Researcher: The target is acyl-coenzyme A thioesterase 13 from Crocodylus porosus: MNRIPSLQSQIRPGPWSDAHRHHTVCLDKALSSVLSIKCLSATPRKIVCEMKVEQDFITEHGTMHGGLTATLIDIVSTAALMNSEKGVLGVSVDMNITYISGAKLGEELQITAQILKQGKHMAFTSVDLTNKATKKLIAQGRHTKFMAY

The starting minibinder is: SSEEALEKLKALLSEDGQEFIMTILNNMADRYAKMSEEEALKRIENLRKQAEAMIEAAASGKSGVHAGLAAYLWPILQPMVEVLKAEYREKRQ

In silico complex, binder last:
């Protein structure tokens, strides 16, 4: 299991050492499903997607895996940058995630990625995960990416 | 070929995932068709290089989350760039 200090979103939903192995297995399963999200709209500065929380996404604690939350933030913010006028992919420099509440089985999530600023070499994005029906905030991320080219 | 690349994408993605990816690629191709061919081809080549850099960074063990994501994304990123190039050429004609 690899360790990267500055380019790694650290997944620490509870006791770090014991939860890490469980999160790795759940993350592999969640990754196989992530590109099943549905795009609702795509403009040059904003991507809106939805995804229904399914059983495979749920931890033993009854809520959606935090690793999947981080993956959704990464994927949709990257899609926003690809969809932007500059059309960039980049390399992650920093990803900050605030886990606000758990998403439960059957909830429909809305994933909204916005480009906050896009300069010559750096792109700054935000991603909100909300319950589509209630608008309650599930998680909020900031994702900064670097362009070497 | 562009047909082989599209088939690879379809094999890796659900119907919704295919629509998501194709929405992004079509929007990119639309923009590239409005710029000079030289600039468009340079941007497509830069995307290929960025994809390679992303995979290399993940494969070197720099990120645990990115390592898993990179392994899943690598089979998608190469065909994705090829499909983009094909869509761009079709729209330029």
């Amino acid at each position: 299991m690899n360790r990267i200090p500055s380019l790694q979103s650290q997944i620490r939903p509870g006791p770090w050492s014991d939860a890490h192995r469980h999160h790795t297995v759940c993350l592999d399963k969640a990754l196989s499903s992530v590109l099943s999200i549905k795009c609702l709209s795509a403009t040059p500065r904003k991507i809106v997607c939805e995804m229904k929380v399914e059983q495979d996404f749920i931890t033993e604690h009854g809520t959606m895996h935090g690793g999947l939350t981080a993956t959704l933030i990464d994927i949709v913010s990257t899609a926003a940058l690809m969809n932007s006028e500059k059309g960039v992919l980049g390399v992650s420099v920093d990803m900050n995630i605030t886990y606000i509440s758990g998403a439960k089985l059957g909830e429909e999530l809305q994933i909204t990625a916005q480009i906050l600023k896009q300069g010559k070499h750096m792109a700054f994005t935000s991603v909100d995960l909300t319950n589509k029906a209630t608008k309650k905030l599930i998680a909020q991320g900031r994702h900064t990416k670097f362009m070497a080219y | 070929s562009s047909e082989e690349a599209l088939e690879k994408l379809k094999a890796l993605l659900s119907e919704d995932g295919q629509e998501f990816i194709m929405t992004i690629l079509n929007n990119m191709a639309d923009r590239y068709a409005k710029m000079s061919e030289e600039e468009a081809l340079k941007r497509i080549e830069n995307l290929r290089k960025q994809a390679e850099a992303m995979i290399e960074a993940a494969a070197s063990g720099k990120s645990g989350v990115h390592a898993g994501l990179a392994a899943y994304l690598w089979p998608i990123l190469q065909p994705m760039v090829e499909v983009l190039k094909a869509e761009y050429r079709e729209k330029r004609q």

Modeller: Every structure here, and every gain, loss or tie, is computed rather than measured.

Researcher: Binder L13 rests on target L35, binder L47 on target V88 and L89, and binder Y72 on target L31 while hydrogen-bonding to the S32 backbone. Would L13N+L47Q+Y72L be predicted to mature affinity?

Modeller: No, predicted affinity stays about flat, so the starting design remains the template. N13 still meets target L35, Q47 touches target V88 and bonds to the L89 backbone, and L72 keeps only target L31. The pose shifts, and gains may offset losses.

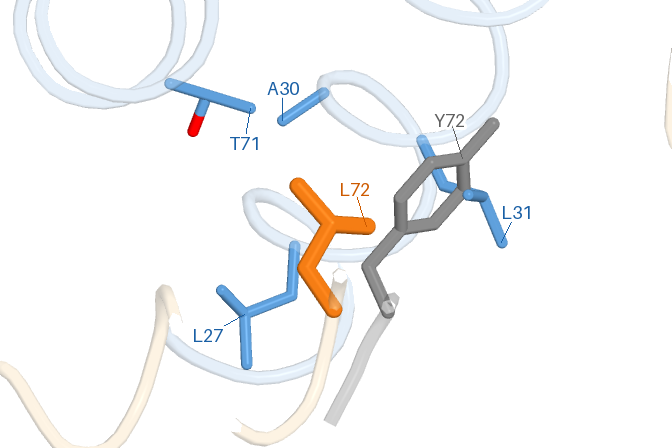
Y72L near target L27, L31 and T71, with the old binder overlaid on the new pose, the old side chain gray, the new orange and target residues blue. Throughout, dashed lines are the polar contacts of just the one model drawn; the discussion ignores those that don't recur across predictions.

Researcher: Binder G64, in a loop, has no steady target contact. Is G64P expected to make the binder stickier?

Modeller: Yes, it is expected to be stickier, and it becomes the template. P64 settles against target S92 in a shifted pose. Proline restricts the backbone, so it may steady the loop while adding a small packing surface.

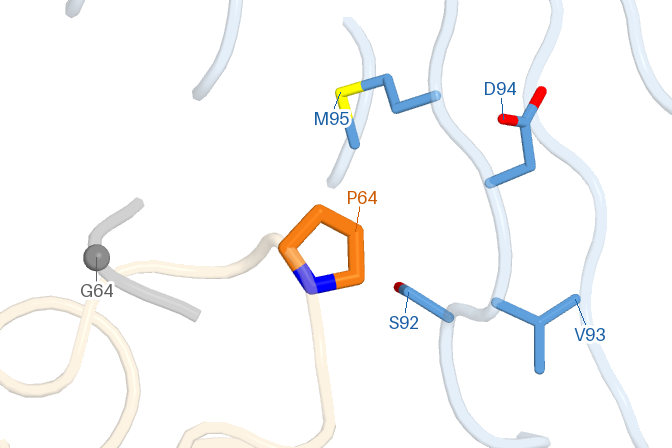
G64P near target S92, V93, D94 and M95, with the old binder overlaid on the new pose.

Researcher: Binder S14 touches target S36 and bonds to the L35 backbone, binder I24 meets target M82 and N83, and binder L47 meets target V88 and L89. Is S14P+I24L+L47M a stronger binder in the predictions?

Modeller: No, it is predicted to be weaker. P14 touches target L35 and S36 without the hydrogen bond, L24 trades target M82 for A79, and M47 loses target V88. Any of these changes could be responsible.

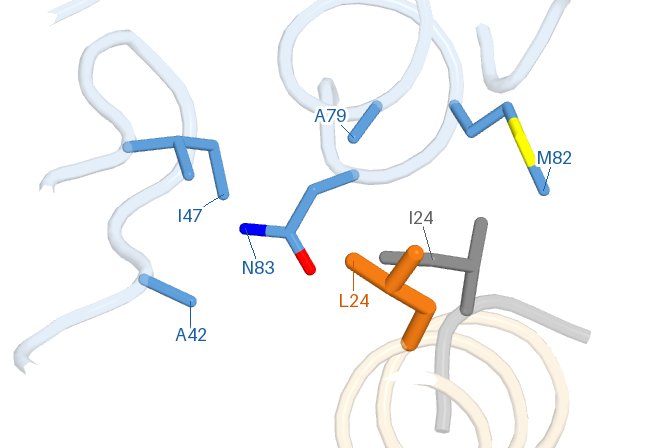
I24L among target A79, M82 and N83.

Researcher: Binder R31, in helix 2, bonds to the backbone of target N83 and S84 and leans on E85. Would R31Y count as affinity-maturing in the model?

Modeller: No, it erodes modelled affinity. Y31 keeps target E85 but loses the backbone bonds, and the pose moves. A rigid ring may fit this spot less well than flexible arginine.

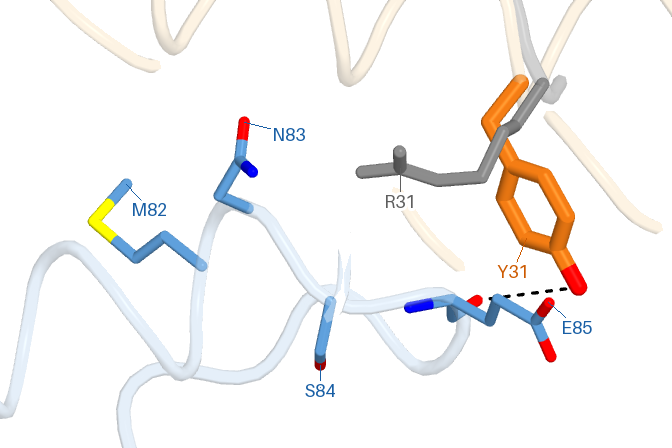
R31Y beside target N83, S84 and E85.

Researcher: Is R31T, replacing that same backbone-bonding arginine, expected to make the binder stickier?

Modeller: No, predicted binding is about unchanged, and the template keeps R31. T31 also retains only target E85, so lost bonds alone cannot explain the tyrosine result. The smaller residue may be easier to accommodate, and a new bond from binder Y32 to the target G87 backbone may compensate.

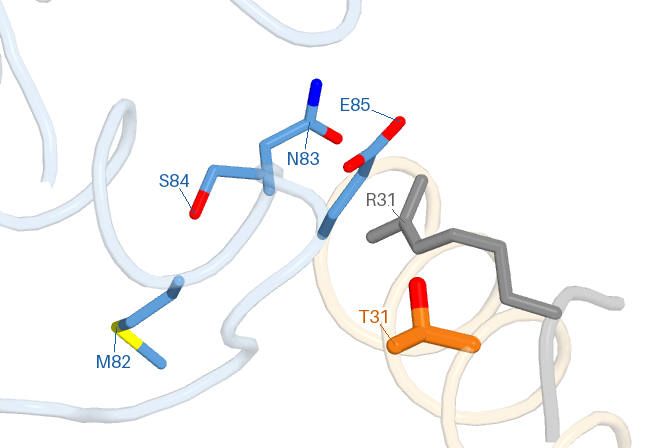
R31T beside target N83, S84 and E85.

Researcher: Binder Q50, in helix 3, touches target L89 and Y149 and bonds to their backbones. Is the Q50Y variant predicted to bind more strongly?

Modeller: No, it is modelled as weaker. Y50 lies against target L89, G90 and V91 in a shifted pose, without those bonds. Exposed backbone probably suits an amide, which both donates and accepts hydrogen bonds, better than a bulky ring.

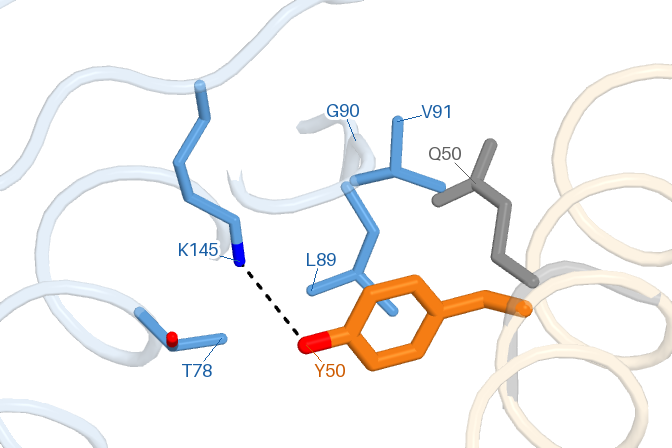
Q50Y near target L89, G90 and V91, with the old binder overlaid on the new pose.

Researcher: Neighbouring binder K49 lies against target Y149. Would K49L be predicted to mature affinity?

Modeller: No, computed affinity stays about level, and K49 is retained. The pose shifts, but L49 still meets target Y149. Leucine's hydrocarbon probably serves that ring much as lysine's stem does.

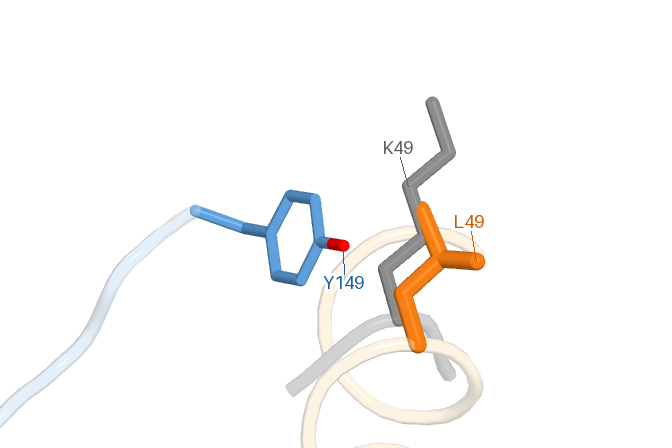
K49L beside target Y149.

Researcher: Binder I24, in helix 2, sits against target M82 and N83. Is I24M expected to make the binder stickier?

Modeller: No, it is expected to be far less sticky. No reliable pose emerges, so there are no contacts to interpret. Isoleucine's compact, branched shape may matter, which would also fit the setback in the variant containing I24L.

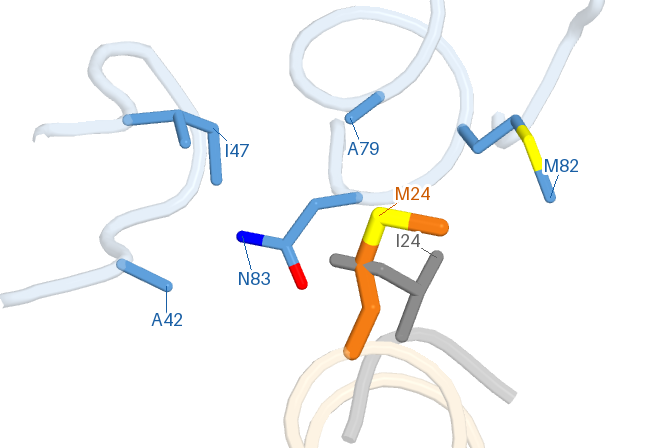
I24M with target A79, M82 and N83.

Researcher: Binder loop residue P64 rests on target S92. Is P64E a stronger binder in the model?

Modeller: No, it is predicted to be weaker. The pose shifts, and E64 only grazes target W16. Glycine and glutamate both trail proline, which suggests that this loop benefits from restraint.

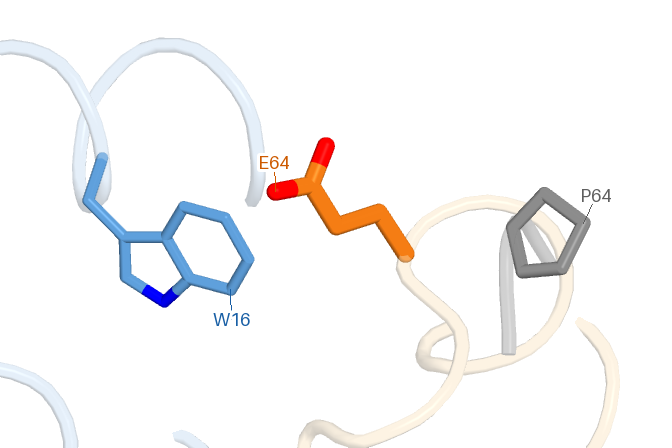
P64E near target W16, with the old binder overlaid on the new pose.

Researcher: Binder L12, in helix 1, only brushes target S6, S9 and L35. Would L12R be considered affinity-maturing in the predictions?

Modeller: Yes, it matures predicted affinity and joins G64P in the template. R12 has no steady target partner, and binder Q50 stops packing against target Y149, so the contacts don't explain the gain. A charged residue may simply suit this peripheral position.

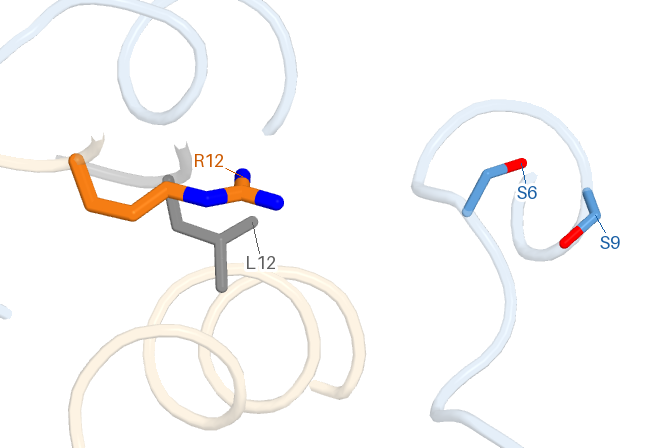
L12R near target S6 and S9.

Researcher: In this template, binder R31 still bonds to the target N83 and S84 backbones and touches E85. Is R31Y expected to make it stickier here?

Modeller: No, it is predicted to be far less sticky. Y31 again keeps only target E85, while binder F20 loses target I47 and binder K49 loses target Y149. This strengthens the inference that the ring fits poorly.

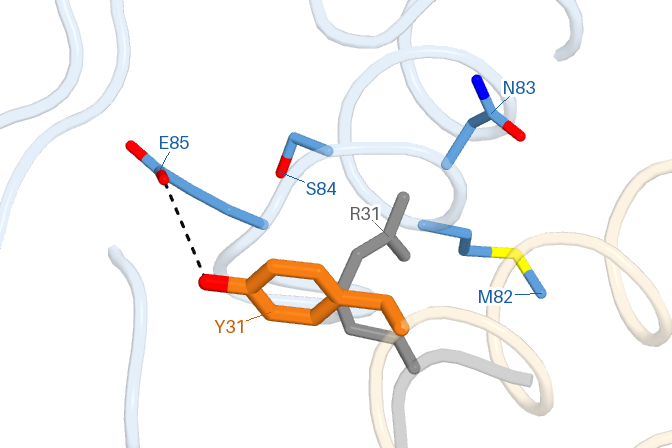
R31Y with target M82, N83, S84 and E85.

Researcher: Binder F20, in helix 2, nestles among target I37, C39, I47, C49 and A79. Is the F20L variant modelled as a stronger binder?

Modeller: No, it is computed to be weaker. L20 keeps target I37, C39 and C49 but no longer reaches I47 or A79. Leucine probably underfills a hydrophobic patch that the phenyl ring spans.

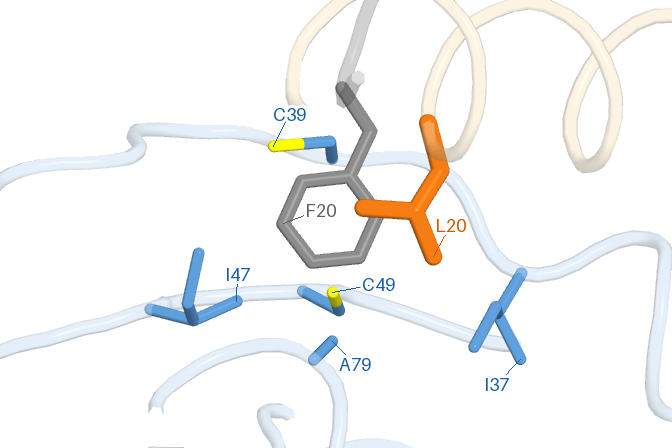
F20L among target I37, C39, I47, C49 and A79.

Researcher: Binder L25, also in helix 2, just skims target M82. Would L25M be predicted to mature affinity?

Modeller: No, it sharply erodes predicted affinity. M25 makes no steady target contact, while binder F20 loses target I47 and binder L69 loses target L31. The effect may be indirect, perhaps through packing between the binder's own helices.

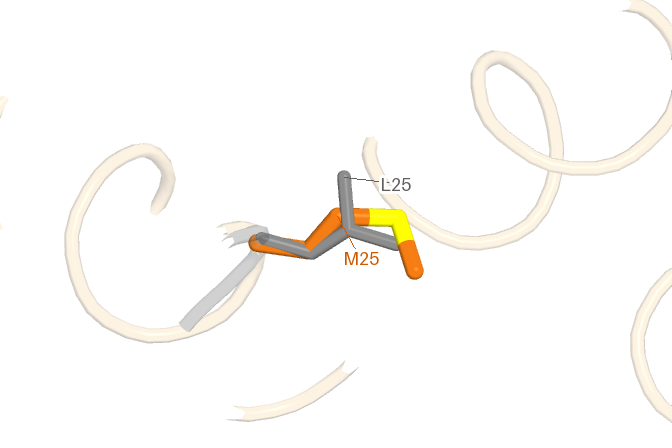
L25M, with the old binder overlaid on the new pose and no target residue close enough to draw.

Researcher: Binder E52 in helix 3 and H66 in a loop lack steady target contacts, and Y72 in helix 4 now only brushes target L31 and L35. Is E52H+H66P+Y72H expected to make the binder stickier?

Modeller: Yes, it is predicted to be stickier, and all three changes enter the template. H52 has no steady target partner, P66 meets target L27 and G67, and H72 lies against target D28 and L31, bonding to D28's side chain and backbone. Loop stiffening and histidine's polar pairing are plausible reasons, but no variant isolates either.

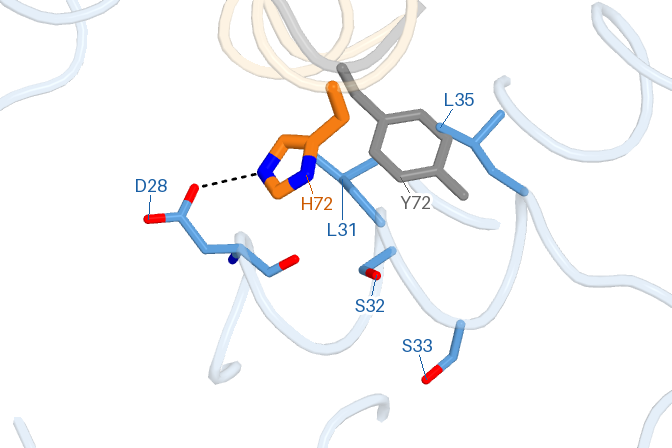
Y72H near target D28, L31 and L35.

Researcher: Binder D16, in helix 2, rests against target K38. Is the D16T variant predicted to be a stronger binder?

Modeller: No, it is modelled as weaker. T16 touches target S36 and K38, but binder S14 loses its bonds to target S36, and binder F20 loses target I47. Removing a negative charge beside lysine probably contributes.

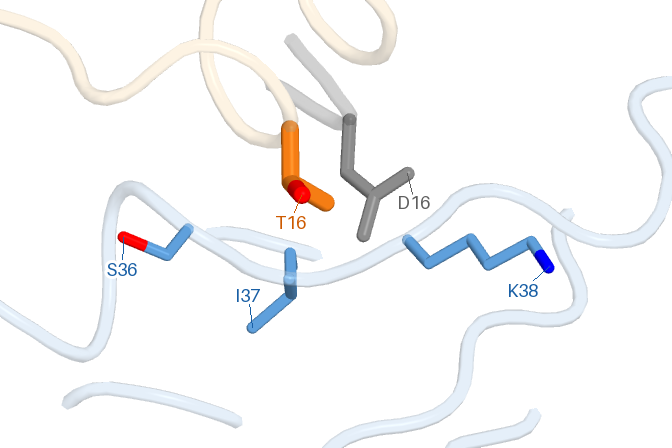
D16T beside target S36, I37 and K38.

Researcher: Which design comes out best overall?

Modeller: The one carrying L12R+E52H+G64P+H66P+Y72H, predicted to be far better than the start, with a confidently modelled interface: SSEEALEKLKARLSEDGQEFIMTILNNMADRYAKMSEEEALKRIENLRKQAHAMIEAAASGKSPVPAGLAAHLWPILQPMVEVLKAEYREKRQ

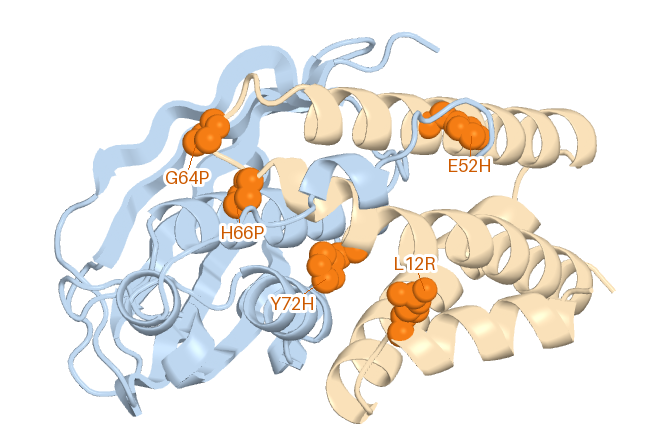
The final complex, with the target pale blue, the binder pale orange and side chains that differ from the start as orange spheres.

Researcher: What does this target want from a binder?

Modeller: The predictions favor a closely fitted hydrophobic centre: aromatic binder F20 on the patch around target I37, C39 and I47, and branched binder I24 against target M82 and N83. In the final model, binder M28, L47, L69, I76 and M80 extend that nonpolar surface.

Around it, they favor acidic binder D16 near target K38 and the amide of binder Q50 on the target L89 and G90 backbones. Binder position 31 accepts arginine or threonine, and 49 lysine or leucine. They also favor proline at 64, arginine at 12, and H52, P66 and H72 as a set, with H72 bonding to target D28.

In the binder, they argue against tyrosine at 31 or 50, methionine at 24 or 25, leucine at 20, threonine at 16 and glutamate at 64. Even swapping one hydrophobic side chain for another can carry a large predicted cost.